The target was a bacterial PilZ domain-containing protein, possibly a single domain of it.

Target sequence: MGEMTQSLEISGVLVNENADSIPCKLVHVSEKGYLEIYTLDPVALGSRFQLVIQTPKIRTGLKVTSVRELGDSYHVEALPEESAMSIKAKIVEQKVRGFLK

Starting antibody Fv, numbered sequentially along each chain: VH: EVQLVESGGGLVQPGGSLRLSCAASGFTFSSYNMHWVRQAPGKGLEWVAGIYQKAGKTYYADSVKGRFTISADTSKNTAYLQMNSLRAEDTAVYYCARGSFEKLGAFDYWGQGTLVTVSS VL: DIQMTQSPSSLSASVGDRVTITCRASQFIYDHSLAWYQQKPGKAPKLLIYGADDLQSGVPSRFSGSGSGTDFTLTISSLQPEDFATYYCQQSYNKRYTFGQGTKVEIK

Folding the sequences together gives this model.
């Protein structure tokens, strides 16, 4: 396995239990089973969201486990209800389909 | 088995009041948002009010704001719609519906409706 | 409020036909919070599709949803006699939900 860890930058939306929508970007799928997400809006530790990504299609509940403020943005770690391996597989499959046309 | 049962509809004069109830069973009531949707005879669906139980917030269609109040009693697994200052255009079948966080707010279960008729 | 406009208002089709109903939102729906419902006369609405394109449990696979942003579509791939009904789209993107005006599907 080479050094093929590449930055993800997959646009999505976090939707909370009160129907508030927060734009986000999925930037990493951890081998430890969590997602790393950036937002421009504050996200509370322990909060629950539905992650909505259209391409590839990803719809999963999340529970926020870590939030770090980075000046004008937030780095968020969250545990997905859909397995992280399944999510990563969808991302890899989408990249392959894009190359094969 | 998820069930929603509306009651409290009937005939009322303009300016009158009614209180509708939606008894819920088969799910953890406090985990869902509750909504009222009405349908005038021969017409389409109109969302009326919603209660977001975790946030403790309520929202209303402009057509009913100030006259209707949605509430919920988690100890009785029941949502309510208090309707005051009723008008002829409020005549409709009133449905309660459960809003699902996991389904992005879609109404995955509905009651069978209760008829409210506002007429002289 | 977000206005939802369905097209067509009604249609007639034969058993086995592919039926397409569209729904246009007056504002961009960023989080795919769009649902489709079926309603038969005298009955409560029934959820078919949520999240624009996810099939509700127990709904036949001939129903599918697609679209994003402002333009959404419900498709019935092979119309059956029991699909005679009125269909509604609904946005749940903001807290003040709105429905389309409905599309009546009649079987020839």
């Amino acid at each position: 396995m080479g050094e093929m860890t590449q930055s993800l930058e997959i646009s999505g939306v976090l939707v909370n239990e009160n129907a508030d929508s927060i734009p986000c970007k999925l930037v990493h799928v951890s081998e430890k089973g969590y997602l790393e997400i950036y937002t421009l809006d504050p996200v509370a530790l322990g909060s629950r969201f539905q992650l909505v990504i259209q391409t590839p299609k990803i719809r999963t509940g999340l529970k926020v486990t870590s939030v770090r403020e980075l000046g004008d943005s937030y780095h968020v770690e969250a545990l997905p209800e859909e397995s992280a391996m399944s999510i990563k597989a969808k991302i890899v499959e989408q990249k392959v389909r894009g190359f094969l046309k | 088995e998820v069930q929603l049962v509306e009651s409290g509809g009937g005939l009322v004069q303009p300016g009158g009041s009614l209180r509708l109830s939606c008894a819920a069973s088969g799910f953890t009531f406090s985990s869902y948002n509750m909504h009222w949707v009405r349908q005038a005879p021969g017409k389409g669906l109109e969302w009326v009010a919603g209660i977001y139980q975790k946030a403790g917030k309520t929202y209303y269609a402009d057509s009913v704001k100030g006259r209707f109040t949605i509430s919920a009693d988690t100890s009785k697994n029941t949502a309510y719609l208090q309707m005051n200052s009723l008008r002829a255009e409020d005549t409709a079948v009133y449905y309660c519906a459960r809003g699902s966080f996991e389904k992005l707010g879609a109404f995955d279960y509905w009651g069978q409706g209760t008829l409210v008729t506002v007429s002289s | 409020d977000i206005q939802m406009t369905q097209s067509p208002s009604s249609l007639s089709a034969s058993v086995g036909d592919r039926v397409t109903i569209t729904c246009r939102a007056s504002q961009f729906i960023y989080d795919h919070s769009l649902a489709w419902y079926q309603q038969k006369p005298g009955k409560a609405p029934k959820l078919l599709i949520y999240g624009a394109d996810d099939l509700q449990s127990g709904v036949p696979s001939r129903f599918s949803g697609s679209g994003s942003g402002t333009d959404f579509t419900l498709t019935i791939s092979s119309l059956q006699p029991e699909d005679f009904a009125t269909y509604y789209c609904q946005q749940s993107y903001n807290k003040r939900y709105t429905f389309g005006q409905g599309t009546k599907v009649e079987i020839k």

All structures were computed, and every statement about binding rests on a prediction for the modelled interface rather than a measurement.

## Variant 1

The starting design served as the first template, meaning the best design so far. The replacements were heavy-chain phenylalanine 101 to leucine and leucine 104 to glutamate, with light-chain glycine 51 to valine and aspartate 53 to threonine. Phe101 had rested against target Asn16, Glu17, Arg48, Phe49 and Gln50, and Leu104 against target Val15, Gln50 and Val52. The Gly51 backbone had hydrogen-bonded to target Arg59, while Asp53 had formed salt bridges with target Lys57 and Arg59.

Predicted binding was greatly reduced, and no reliable complex emerged. Placing a charge beside two valines and removing one from beside two basic residues were both plausible causes.

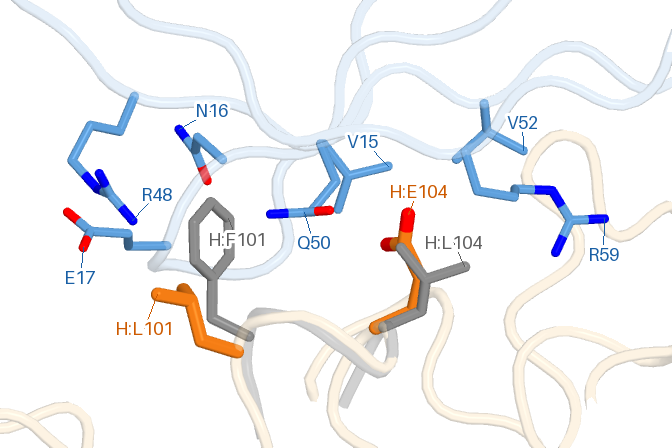
Heavy-chain phenylalanine 101 to leucine and leucine 104 to glutamate, overlaid on the template pose, with old side chains gray, new ones orange and target residues, including Val15, Gln50 and Val52, blue. Dashes in these pictures mark polar contacts in a single prediction; the discussion ignores those that don't recur across predictions.

## Variant 2

The only replacement was heavy-chain asparagine 33 to aspartate. Asn33 had hydrogen-bonded to the backbone of target Glu17.

The change was predicted to be tolerated, and the template was kept. Asp33 only grazed Glu17, suggesting that the original bond contributed little.

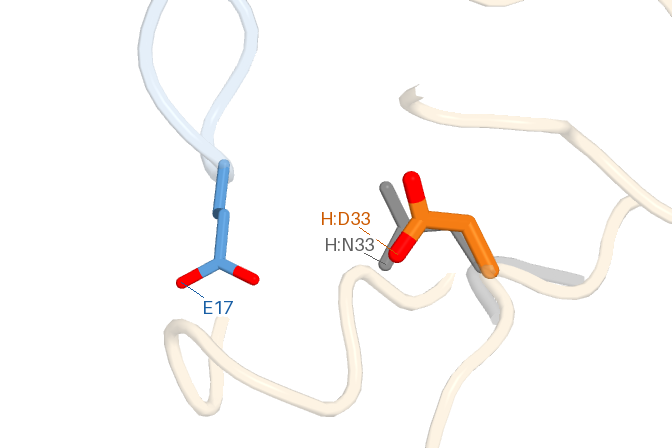
Heavy-chain asparagine 33 to aspartate, with target Glu17.

## Variant 3

Heavy-chain asparagine 33 to histidine, phenylalanine 101 to histidine and leucine 104 to alanine accompanied light-chain aspartate 54 to tyrosine. The heavy-chain residues had made the contacts described above, and Asp54 had paired with target Lys57 and Arg59.

The set was predicted to be severely damaging and gave no dependable pose. Shrinking both hydrophobic side chains of CDR-H3, the third heavy-chain binding loop, may have removed too much packing.

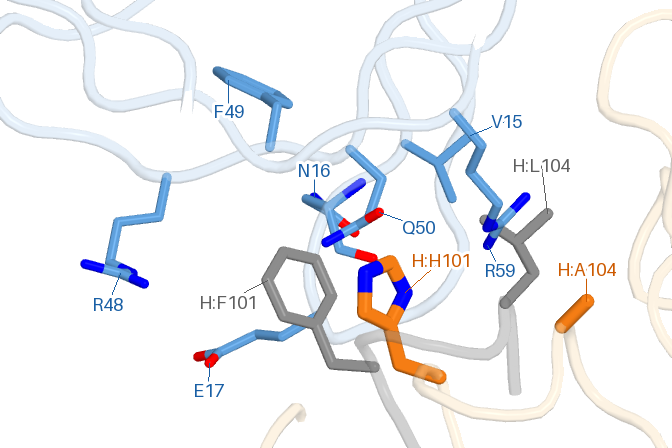
Heavy-chain phenylalanine 101 to histidine and leucine 104 to alanine, near target Val15, Phe49 and Gln50.

## Variant 4

This variant combined heavy-chain lysine 54 to tyrosine and phenylalanine 101 to lysine with light-chain aspartate 53 to tryptophan. Lys54 had formed a salt bridge with target Glu17, which Phe101 also touched, and Asp53 had bridged target Lys57 and Arg59.

Predicted binding fell sharply, leaving the pose uncertain. The likely costs were the loss of charge pairing at two sites and the exchange of a flat ring for a flexible, charged chain.

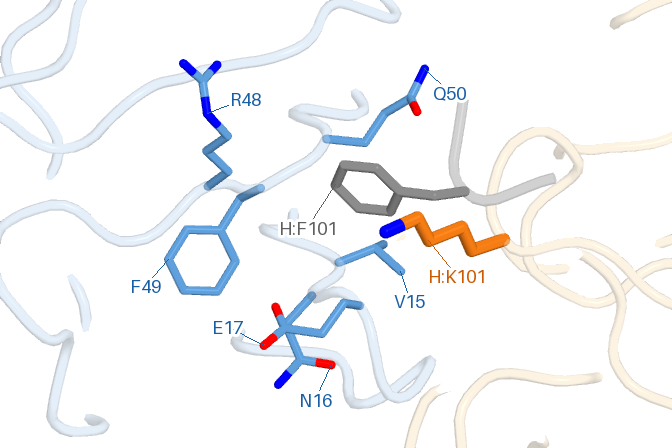
Heavy-chain phenylalanine 101 to lysine, near target Glu17, Arg48 and Phe49.

## Variant 5

Heavy-chain phenylalanine 101 to glutamate and leucine 104 to valine were joined by light-chain aspartate 31 to glutamate. The first two residues had flanked target Gln50, while Asp31 had touched target Val13 and Val15 and hydrogen-bonded to Ser21.

The combination was predicted to be highly damaging, with no trustworthy pose. Glu101 may have been repelled by target Glu17, and the shorter valine may have reached less of the hydrophobic surface.

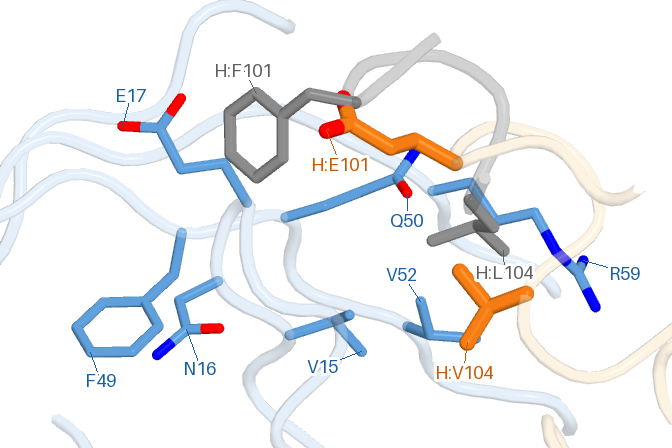
Heavy-chain phenylalanine 101 to glutamate and leucine 104 to valine, near target Glu17, Gln50 and Val52.

## Variant 6

A single replacement was made in CDR-H3, heavy-chain glycine 105 to asparagine. The glycine had made no consistent target contact.

Predicted binding was improved, and this variant became the template. Asn105 lightly touched target Val15, Asn16, Glu17 and Ala19, while light-chain Asp31 and Tyr93 gained packing against target Ser21. A small polar side chain probably filled vacant space without disturbing the neighbouring hydrophobic contacts.

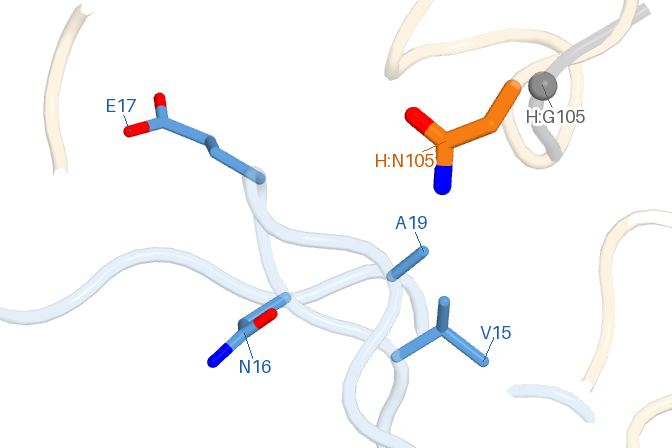
Heavy-chain glycine 105 to asparagine, with target Val15, Asn16, Glu17 and Ala19.

## Variant 7

Heavy-chain leucine 104 to phenylalanine was combined with light-chain tyrosine 30 to phenylalanine, aspartate 53 to leucine and tyrosine 93 to asparagine. On the target, Leu104 had covered Val15, Gln50 and Val52, Tyr30 had brushed Val13, Asp53 had bridged Lys57 and Arg59, and Tyr93 had touched Ser21.

A large reduction in binding was predicted. Phe104 kept the leucine's contacts and reached target Arg59, and Phe30 packed against target Val13 and Ser21. However, Leu53 formed no salt bridges, Asn93 lost contact, and light-chain His32 displaced Asp31 from target Val13 and Val15. The added aromatic packing apparently could not offset these disruptions.

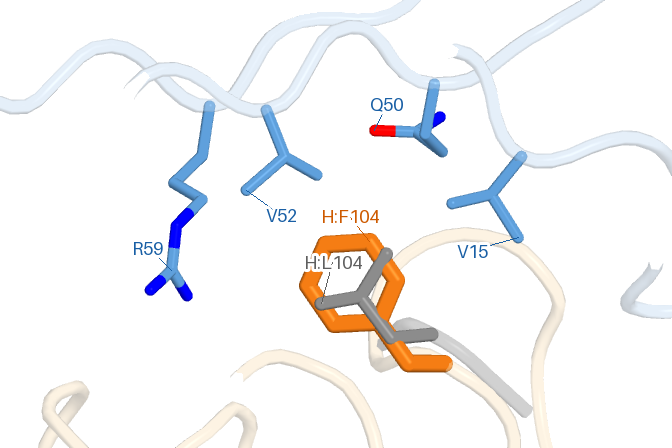
Heavy-chain leucine 104 to phenylalanine, with target Val15, Gln50, Val52 and Arg59.

## Variant 8

The replacements were heavy-chain alanine 55 to arginine and light-chain glycine 51 to proline and aspartate 53 to glycine. Ala55 had lain against target Asn18, both light-chain residues had engaged target Arg59, and Asp53 had also bridged Lys57.

Predicted binding was much reduced, and no pose could be assigned with confidence. Proline may have distorted the backbone facing Arg59, while Gly53 offered no compensating charge.

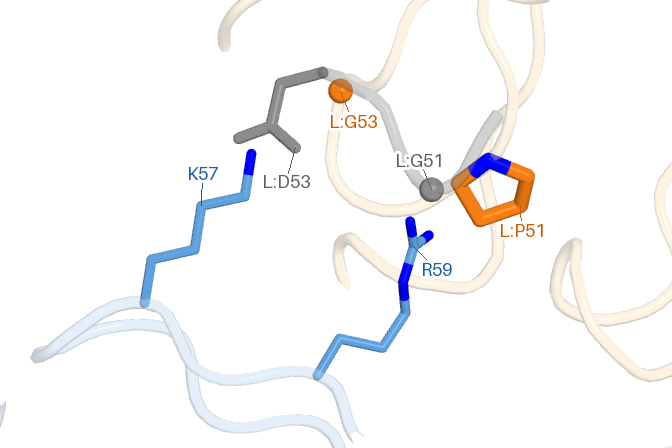
Light-chain glycine 51 to proline and aspartate 53 to glycine, near target Lys57 and Arg59.

## Variant 9

Three heavy-chain replacements were made: tyrosine 52 to aspartate, phenylalanine 101 to glycine and leucine 104 to phenylalanine. Tyr52 had packed against target Asn18 and Ala19, and the other two around target Gln50.

These were predicted to be strongly damaging and yielded no credible complex. Two contacting rings had been removed, and a new ring at position 104 presumably could not substitute for them.

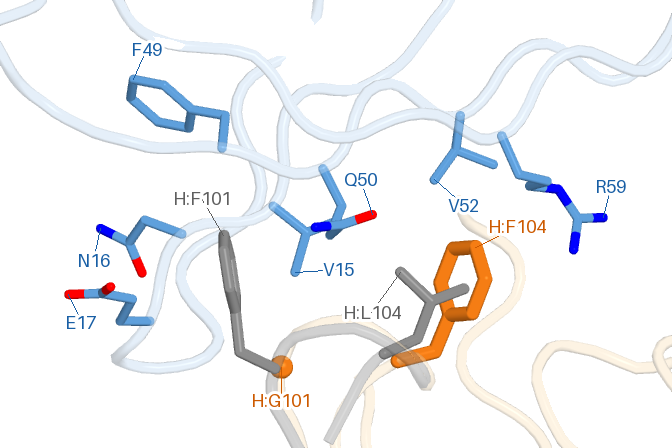
Heavy-chain phenylalanine 101 to glycine and leucine 104 to phenylalanine, overlaid on the template pose near target Val15, Phe49 and Gln50.

## Variant 10

Heavy-chain lysine 54 to glycine and leucine 104 to glycine accompanied light-chain tyrosine 30 to lysine and tyrosine 93 to phenylalanine. On the target, Lys54 had paired with Glu17, Leu104 had covered Val15, Gln50 and Val52, and the tyrosines had touched Val13 and Ser21, respectively.

Predicted binding dropped steeply, and the pose was unresolved. The glycines eliminated two contacting side chains and may also have loosened their loops.

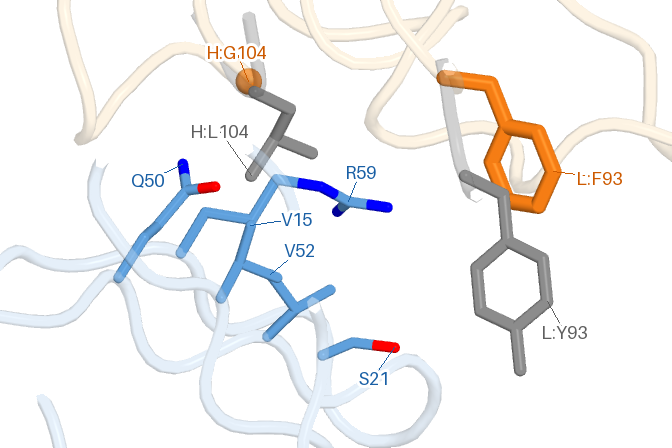
Heavy-chain leucine 104 to glycine and light-chain tyrosine 93 to phenylalanine, near target Val15, Ser21 and Val52.

## Variant 11

Heavy-chain tyrosine 52 to phenylalanine was tested alone. The tyrosine had rested on target Asn18 and Ala19.

Predicted binding was essentially unchanged, so the template stood. Phe52 kept both contacts, although light-chain Tyr93 lost its packing against target Ser21. The hydroxyl at position 52 therefore appeared dispensable.

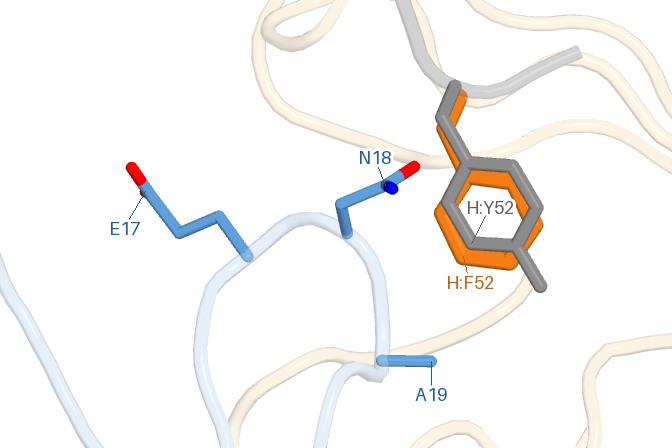
Heavy-chain tyrosine 52 to phenylalanine, with target Glu17, Asn18 and Ala19.

## Variant 12

Heavy-chain tyrosine 52 to phenylalanine recurred, alongside heavy-chain serine 31 to aspartate and light-chain aspartate 31 to proline and histidine 32 to alanine. Tyr52 had touched target Asn18 and Ala19, whereas Ser31 had no steady partner. Asp31 had contacted target Val13, Val15 and Ser21, and His32 had touched target Val52 and hydrogen-bonded to Gln54.

The set was predicted to be advantageous and was carried forward as the template. Phe52 retained its contacts, and heavy-chain Asp31 made no lasting ones. Pro31 packed against target Gln54 and Ala32 against Val52, while light-chain Tyr30 settled onto target Val13 and Ser21. Heavy-chain Asn105 gained a hydrogen bond to the backbone of target Asn16. Because Phe52 alone had been neutral, a closer fit of the less polar light-chain loop was a plausible explanation, although no variant isolated it.

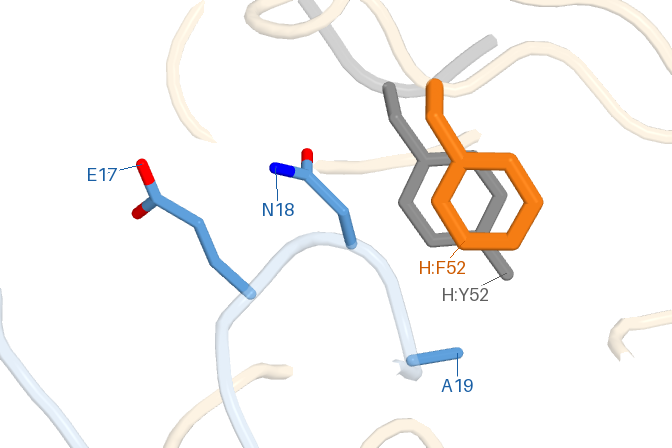
Heavy-chain tyrosine 52 to phenylalanine, shown beside target Glu17, Asn18 and Ala19.

## Variant 13

Heavy-chain phenylalanine 101 to histidine and asparagine 105 to aspartate were combined with light-chain tyrosine 30 to asparagine and aspartate 53 to asparagine. On the target, Phe101 had spanned Asn16, Glu17 and Arg48 to Gln50, and Asn105 had engaged Asn16 and Ala19. Tyr30 had covered target Val13 and Ser21, and Asp53 had bridged target Lys57 and Arg59.

Predicted binding was greatly reduced, and the antibody shifted position. His101 moved to target Val15 and Ala19, Asp105 lost contact, and Asn30 moved to target Ser11 and Gly12. Asn53 hydrogen-bonded to target Gln54 and Thr55. These new polar contacts seemed poor substitutes for the aromatic packing and salt bridges.

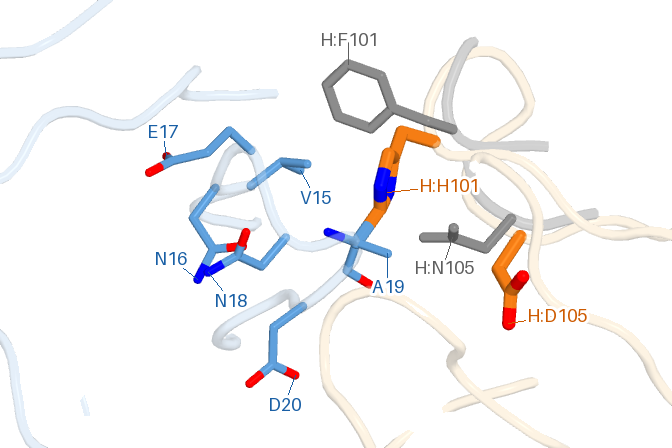
Heavy-chain phenylalanine 101 to histidine and asparagine 105 to aspartate, with the template overlaid on the new pose near target Val15, Asn16 and Ala19.

## Variant 14

Heavy-chain phenylalanine 52 to methionine was paired with light-chain aspartate 54 to glutamate and tyrosine 97 to phenylalanine. Phe52 had touched target Asn18 and Ala19, Asp54 had bridged target Lys57 and Arg59, and Tyr97 had only skimmed target Ala19.

Predicted binding improved, making this the new template. Met52 touched only Asn18, Phe97 packed against Ala19, and Glu54 preserved both salt bridges. Heavy-chain Tyr59 gained a hydrogen bond and packing with target Asn18, and heavy-chain Lys54 gained packing with target Glu17. The flexible methionine may have made room around this target loop, but the three contributions could not be separated.

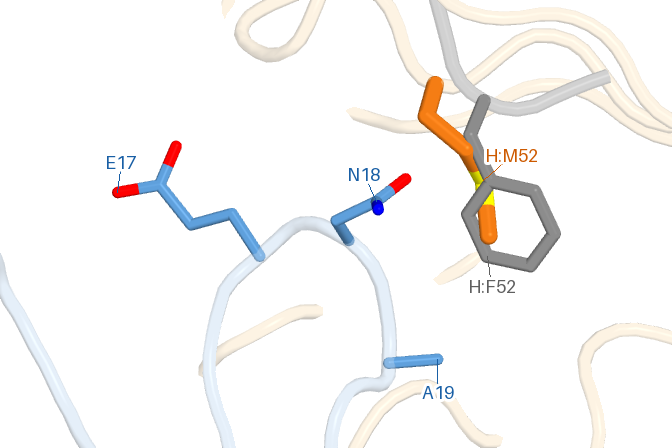
Heavy-chain phenylalanine 52 to methionine, with target Glu17, Asn18 and Ala19.

## Variant 15

The replacements were heavy-chain phenylalanine 101 to leucine and light-chain serine 92 to threonine and phenylalanine 97 to tyrosine. Phe101 had held its usual site, including target Arg48, while Ser92 had grazed target Ala19 and Phe97 had packed against it.

The variant was predicted to be damaging, though not severely. Leu101 kept most contacts but exchanged target Arg48 for Val15, and Thr92 and Tyr97 touched Ala19 much as their predecessors had. Heavy-chain Met52 and Asn105 lost packing against target Asn18 and Ala19, respectively. Leucine may have preserved hydrophobicity while lacking the flat face that stacks well against arginine.

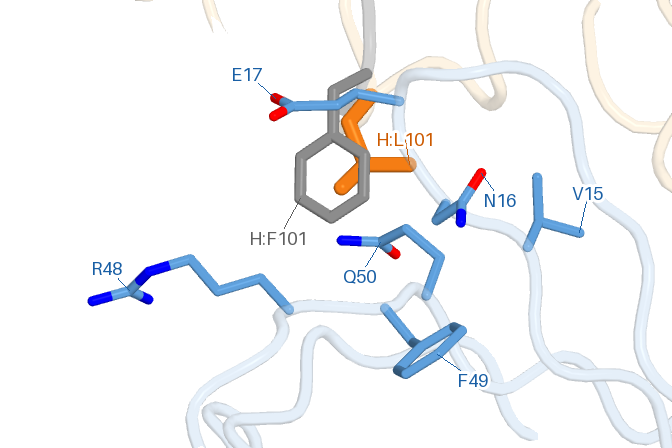
Heavy-chain phenylalanine 101 to leucine, with target Val15, Arg48, Phe49 and Gln50.

## Variant 16

Heavy-chain methionine 52 to tyrosine and phenylalanine 101 to leucine accompanied light-chain proline 31 to aspartate and asparagine 94 to lysine. On the target, Met52 had touched Asn18, Phe101 had reached from Asn16 to Arg48 and its neighbours, and Pro31 had touched Gln54. Asn94 had made no stable contact.

Predicted binding was far weaker. Tyr52 and Asp31 kept their predecessors' partners, Lys94 brushed target Ala19, and Leu101 again missed Arg48. Heavy-chain Ala55 and Tyr59 both lost target Asn18, so weakened contacts around that loop may have compounded the loss of the phenylalanine ring.

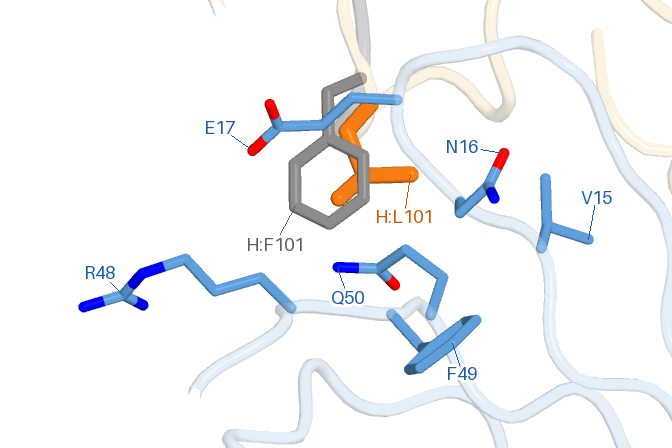
Heavy-chain phenylalanine 101 to leucine, near target Asn16, Glu17, Arg48 and Gln50.

## The final design

Variant 14 was the best overall, with a confidently modelled interface and predicted binding far above that of the starting design. It carried heavy-chain Asp31, Met52 and Asn105 and light-chain Pro31, Ala32, Glu54 and Phe97.

Final sequence: VH: EVQLVESGGGLVQPGGSLRLSCAASGFTFSDYNMHWVRQAPGKGLEWVAGIMQKAGKTYYADSVKGRFTISADTSKNTAYLQMNSLRAEDTAVYYCARGSFEKLNAFDYWGQGTLVTVSS VL: DIQMTQSPSSLSASVGDRVTITCRASQFIYPASLAWYQQKPGKAPKLLIYGADELQSGVPSRFSGSGSGTDFTLTISSLQPEDFATYYCQQSYNKRFTFGQGTKVEIK

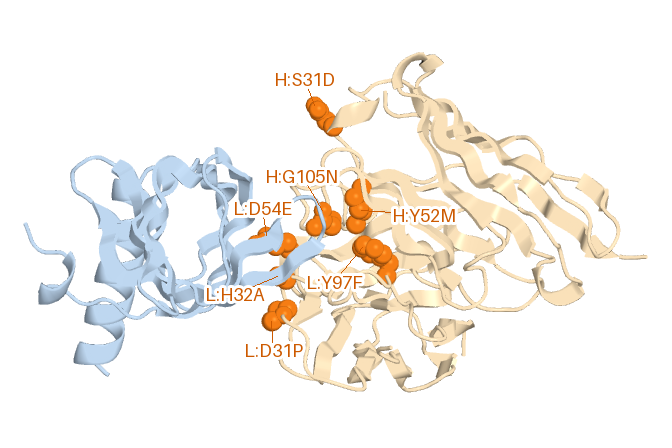
The final complex, with the target pale blue, the antibody pale orange and side chains differing from the start as orange spheres.

The predictions favored a hydrophobic centre, with heavy-chain Phe101 against target Arg48, Phe49 and Gln50, and heavy-chain Leu104 against target Val15 and Val52. They also favored acidic light-chain residues 53 and 54 opposite target Lys57 and Arg59, with light-chain Gly51 retained. Every variant that replaced Phe101, Leu104, Gly51 or Asp53 had reduced predicted binding, although each carried other replacements too.

Around target Asn16 to Ala19, the predictions favored a neutral amide at heavy-chain 105, the only gain traced to a single replacement. The preferred combinations also placed heavy-chain Met52 and Tyr59 at target Asn18, light-chain Phe97 at target Ala19, and compact nonpolar light-chain residues 31 and 32 near target Gln54 and Val52. They argued against shrinking or charging the hydrophobic centre, removing the acidic partners of the basic patch, and trading either feature for additional hydrogen bonds.